User: What is the target?

Reply: It is a possible adhesin/hemolysin from Eubacteriales, perhaps one domain of it, and the binder is a nanobody. All structures and binding effects here are computed, not measured.

User: The target sequence is: MFESALGYNKSNADVLMKQIYDKLSKSGAIVGKLDQYGQRYTVDMLIEGVNGKVATVRTGWILKTGSNIPELTTIYVK

The starting nanobody is: QVQLQESGGGLVQPGGSLRLSCAASGSISSLNIMGWYRQTPGNQRELVATINSNGGTAYADSLKGRFTISRENAENTVYLQMNSLKPEDTAIYYCKYEKILNLLNINIYWGQGTQVTVSS

Where do they meet?

Reply: The target site spans a helix around Leu24, strands bearing Leu34, Tyr41 and Trp61, and a loop around Asn68. Numbering is sequential along each chain, not by an antibody scheme. Each design modifies the best so far, called the parent.

User: What do the substitutions N102K and I106L do in CDR3?

Reply: Binder Asn102 rests against target Ser25, and binder Ile106 against target Leu63. The predicted effect is negative. No reliable pose emerges, so contacts cannot explain why.

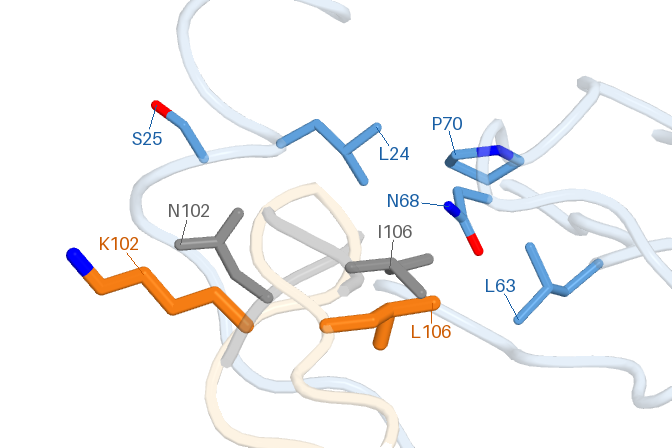
N102K and I106L near target Ser25 and Leu63, with old side chains gray, new ones orange and target residues blue. Here and below, any dashes link polar atoms that lie close in one sampled model; a bond that most other predictions lack is treated as absent in the text.

User: What about A58T in CDR2 with N102Y?

Reply: Binder Ala58 lies against target Leu34, and binder Asn102 against target Ser25. This pair is disfavored by the calculation. Both side chains grow, so crowding is possible, but their placement is uncertain.

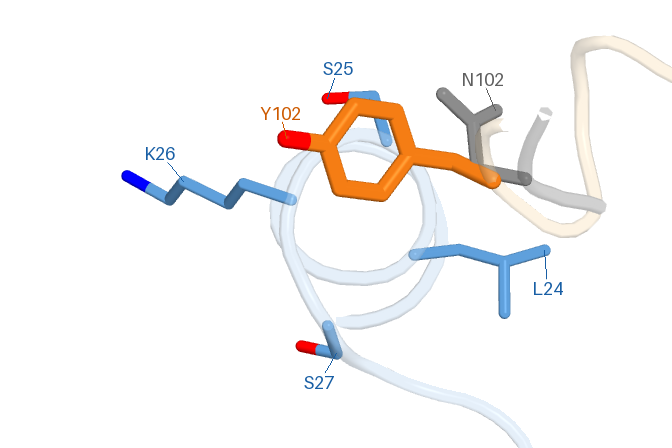
N102Y beside target Leu24, Ser25, Lys26 and Ser27.

User: And I100Y with N102S, both in CDR3?

Reply: Binder Ile100 grazes target Tyr41, while binder Asn102 meets target Ser25. Predicted binding is reduced, with no dependable pose to explain it. The starting nanobody remains the parent.

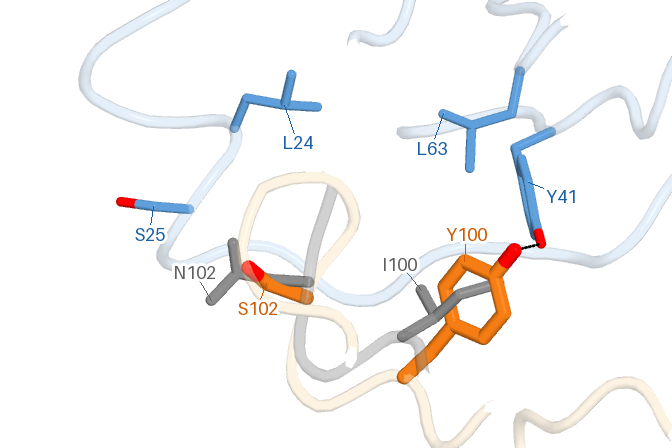
I100Y and N102S with target Leu24, Ser25, Tyr41 and Leu63.

User: How do G56T in CDR2 and L104N in CDR3 fare?

Reply: Binder Gly56 has no lasting contact, and binder Leu104 leans on target Tyr21 and Leu24. The pair is predicted to boost binding greatly, and this design becomes the parent.

Binder Asn104 hydrogen-bonds to the target's Tyr21 backbone and Ser25, while packing against its Leu24 and Ser25. Binder Thr56 reaches target Leu34. In the framework, Leu47 gains contact with target Thr65, and Asp61 a hydrogen bond to target Gln36. An amide probably suits the helix's polar groups, and threonine offers packing surface that glycine lacks, though their contributions cannot be separated.

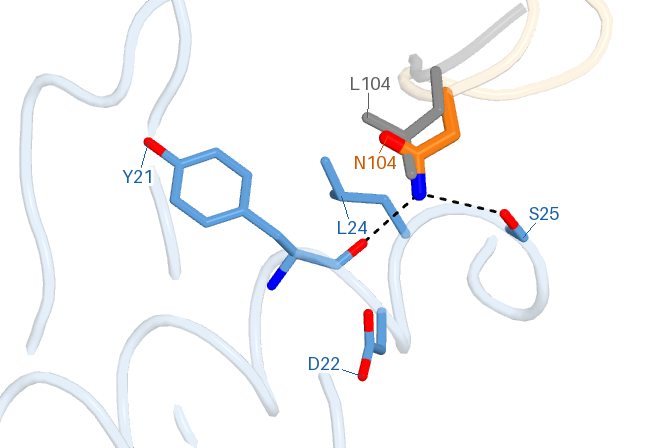
L104N beside target Tyr21, Asp22, Leu24 and Ser25.

User: What happens with E98Q and N107S in CDR3?

Reply: Binder Glu98 brushes target Leu63 and Ser67, while binder Asn107 has no consistent partner. Predicted binding is improved, and both substitutions carry forward.

Binder Gln98 sits against target Leu63 and hydrogen-bonds to the target's Ser67 backbone and Asn68, which binder Ser107 just reaches. Framework Tyr37 and Leu47 lose contact with target Thr65 and Gln36, respectively. Unlike glutamate, glutamine is neutral and can donate hydrogen bonds, which may suit this loop.

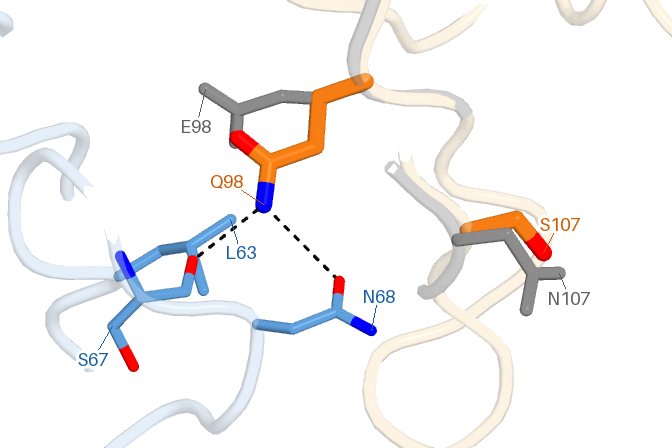
E98Q and N107S near target Leu63, Ser67 and Asn68.

User: What about N102D with N104D?

Reply: Both binder asparagines contact target Leu24 and Ser25, and Asn104 hydrogen-bonds to the helix. The change is predicted to diminish binding.

Binder Asp104 keeps its packing but loses the hydrogen bonds. Binder Asp102 retains only target Ser25, while binder Leu103 gains target Ala29. Aspartate cannot donate to a backbone carbonyl, and two nearby negative charges may add a cost.

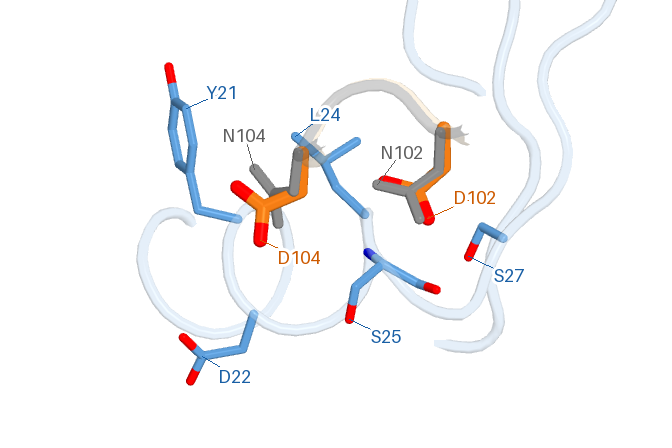
N102D and N104D near target Tyr21, Leu24 and Ser25.

User: And L31W in CDR1 with L103Y in CDR3?

Reply: Binder Leu31 skims target Ala29 and Val31, and binder Leu103 nestles among target Leu24, Tyr41 and Trp61. The predicted effect is strongly negative. No trustworthy pose results. The rings may be too bulky, but either substitution could be responsible.

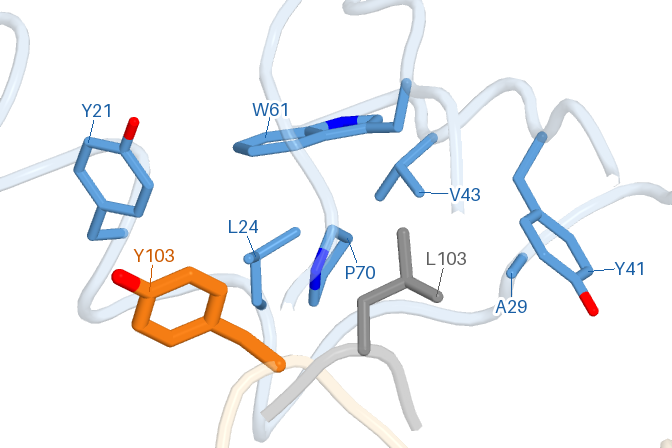
L103Y overlaid on the parent's pose, among target Leu24, Tyr41, Val43 and Trp61.

User: What does N52S in CDR2 do alongside I100L?

Reply: Binder Asn52 contacts target Leu34 and hydrogen-bonds to target Gln39, while binder Ile100 lightly touches target Tyr41. Predicted binding is sharply reduced. Serine may be too short to keep that bond, although the pose is too uncertain to tell.

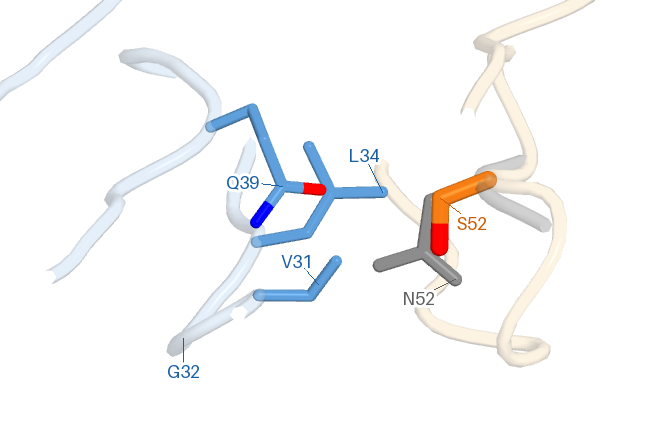
N52S overlaid on the parent's pose, near target Leu34 and Gln39.

User: How about I106M and S107G in CDR3?

Reply: Binder Ile106 lies against target Leu63, Asn68 and Pro70, and its backbone hydrogen-bonds to that asparagine, which binder Ser107 grazes. The calculation disfavors the pair.

The new residues keep the same contacts, leaving the result unexplained. Methionine and glycine are both more flexible, so the loop may be harder to hold in shape.

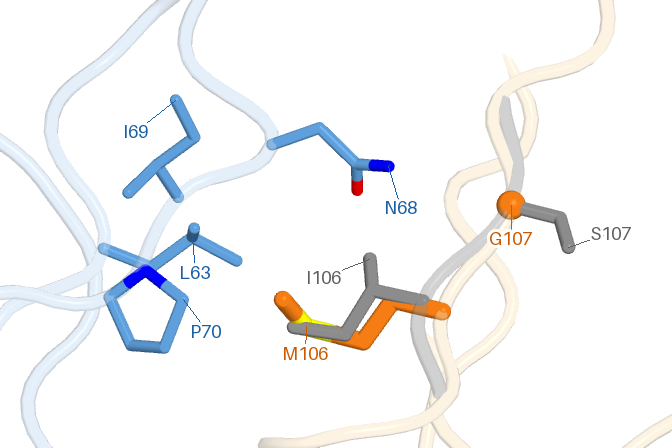
I106M and S107G beside target Leu63, Asn68 and Pro70.

User: What about N52S with L103V?

Reply: Binder Asn52 bridges target Leu34 and Gln39, and binder Leu103 meets target Leu24, Tyr41 and Trp61. These substitutions are predicted to diminish binding greatly. The pose is unresolved, but both side chains shorten and might fall short of their partners.

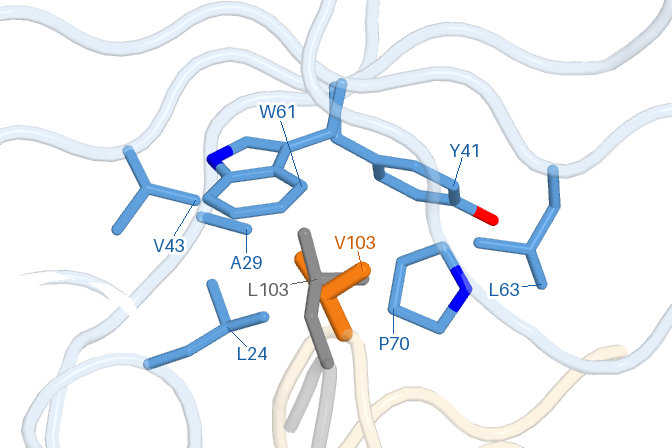
L103V among target Leu24, Tyr41, Val43 and Trp61.

User: And T50N in CDR2 with I108T in CDR3?

Reply: Binder Thr50 just reaches target Leu34, and binder Ile108 rests on target Asn68. The predicted effect is positive, making this design the parent.

Binder Thr108 hydrogen-bonds to target Asn68, while binder Asn50 only brushes target Leu34 and Thr65. Binder Leu47 regains target Gln36, though binder Thr56 and Gln98 lose their packing against target Leu34 and Leu63, respectively. A hydroxyl plausibly suits the target's amide better than a hydrocarbon does, but T50N may also contribute.

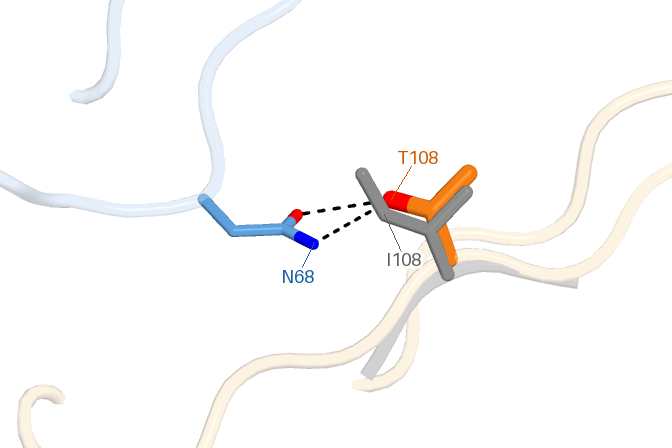
I108T beside target Asn68.

User: What happens with N52T and L103I?

Reply: Binder Asn52 still engages target Leu34 and Gln39, and binder Leu103 contacts target Leu24, Tyr41, Val43 and Trp61. The design is heavily disfavored by the calculation. Both replacements branch close to the backbone and may fit poorly, though there is no reliable pose to check.

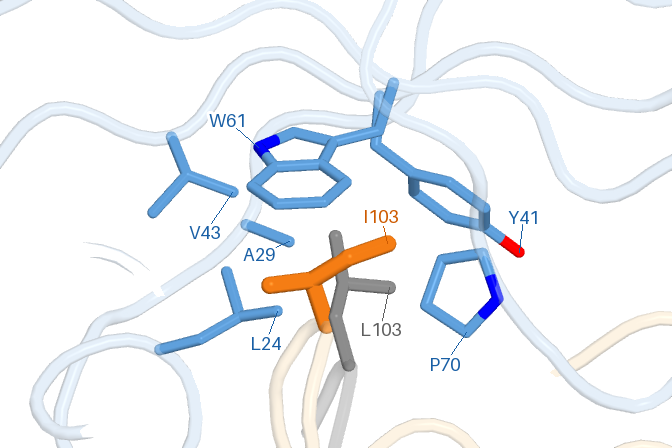
L103I surrounded by target Leu24, Tyr41, Val43 and Trp61.

User: How do N52L and Y59P in CDR2 fare?

Reply: Binder Asn52 hydrogen-bonds to target Gln39, and binder Tyr59 skims target Gln36. Predicted binding is greatly reduced, and the new contacts are uncertain. Leucine's side chain cannot hydrogen-bond, and proline may distort the backbone.

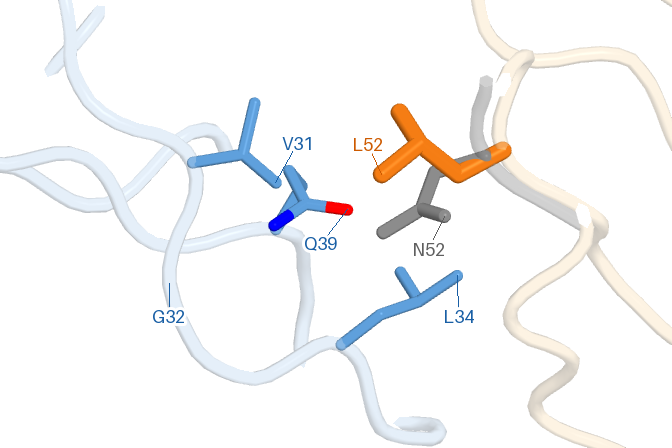
N52L near target Val31, Gly32, Leu34 and Gln39.

User: What about L103I with T108I?

Reply: Binder Leu103 occupies the hydrophobic patch around target Trp61, and binder Thr108 hydrogen-bonds to target Asn68. The predicted effect is strongly negative.

Binder Ile103 keeps the same partners, but Ile108 merely packs against target Asn68. Binder Gln98 and Asn104 lose hydrogen bonds to target Asn68 and Ser25, respectively. Binder Ile106 leaves target Pro70, while binder Leu31 gains target Tyr41. The thinner hydrogen-bond network may account for the drop.

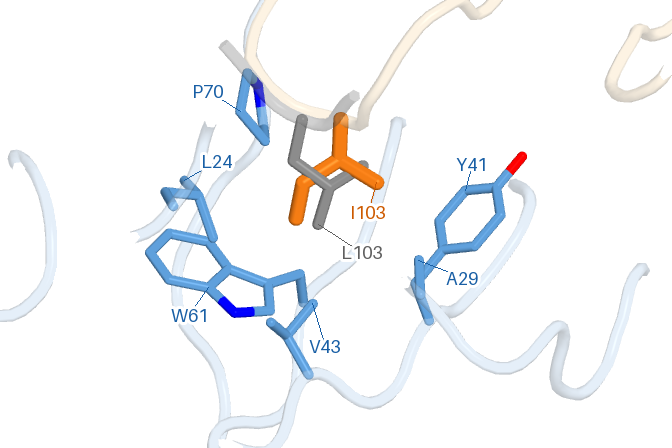
L103I with target Leu24, Tyr41, Trp61 and Pro70.

User: And I100L with L103F?

Reply: Binder Ile100 rests on target Leu63, and binder Leu103 sits in the hydrophobic patch. The pair is predicted to diminish binding markedly.

Binder Leu100 adds target Tyr41, binder Phe103 adds target Ala29 and Pro70, and binder Thr56 and Gln98 recover their packing. However, binder Asn104 loses its helix hydrogen bonds and its contact with target Leu24. The ring may displace its neighbor, costing more than the extra packing returns.

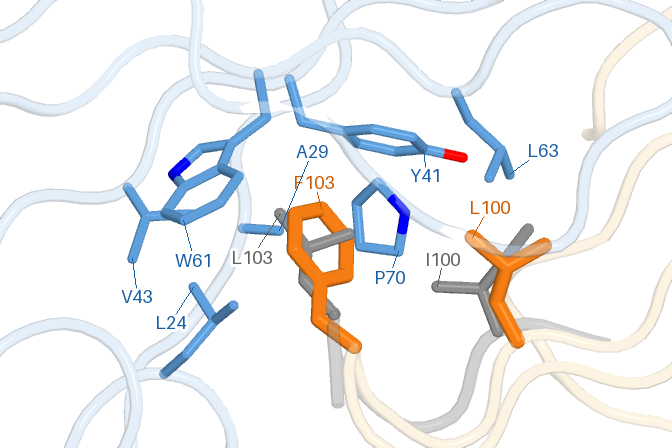
I100L and L103F among target Leu24, Ala29, Tyr41, Leu63 and Pro70.

User: What do I100Y and N104W do?

Reply: Binder Ile100 contacts target Leu63, and binder Asn104 hydrogen-bonds to the target's Tyr21 backbone and Ser25. The calculation strongly disfavors this design.

Binder Tyr100 packs against and hydrogen-bonds to target Tyr41, but binder Trp104 only leans on target Ser25. The bulky indole probably cannot reproduce the small amide's fit against the helix.

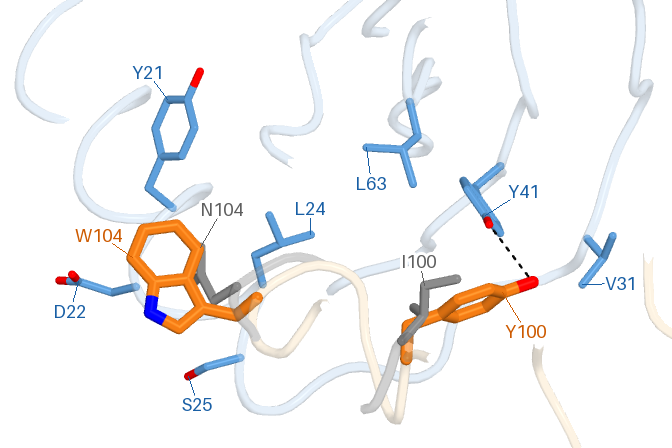
I100Y and N104W near target Tyr21, Ser25, Tyr41 and Leu63.

User: Which design is best overall?

Reply: The one combining T50N, G56T, E98Q, L104N, N107S and I108T. Its predicted binding is greatly improved over the start, and its interface is modelled with confidence.

Its sequence is: QVQLQESGGGLVQPGGSLRLSCAASGSISSLNIMGWYRQTPGNQRELVANINSNGTTAYADSLKGRFTISRENAENTVYLQMNSLKPEDTAIYYCKYQKILNLNNISTYWGQGTQVTVSS

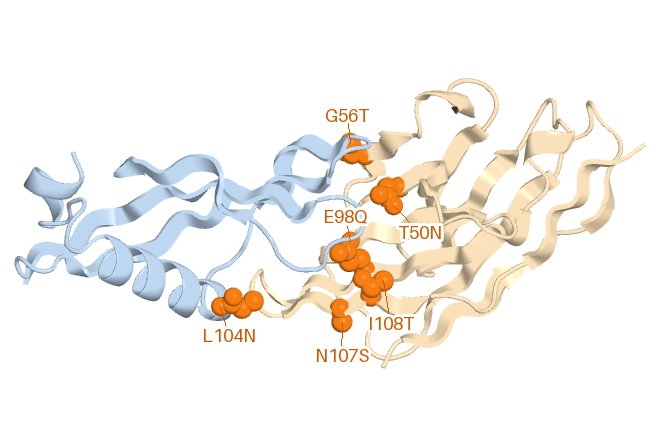
The final complex, with the target pale blue, the binder pale orange and side chains that differ from the start as orange spheres.

User: What does this target want from a binder?

Reply: The predictions favor a hydrophobic center flanked by neutral hydrogen-bonding groups. Binder Leu103 fits among target Leu24, Tyr41, Val43 and Trp61, while binder Ile100 and Ile106 cover target Leu63. Small amides at binder 102 and 104 bond to the helix, and binder Gln98 and Thr108 bond to target Asn68. Outside CDR3, binder Asn52 and Asp61 bond to target Gln39 and Gln36, supported by packing from binder Ile33, Leu47 and Ala58.

The predictions disfavor designs that resize or rebranch binder Leu103, replace Asn52 or Asn102, put aspartate or tryptophan at 104, or loosen 106 and 107. Because substitutions come in pairs, these individual preferences are inferences. Added packing is not expected to help when it costs the hydrogen bonds to the helix.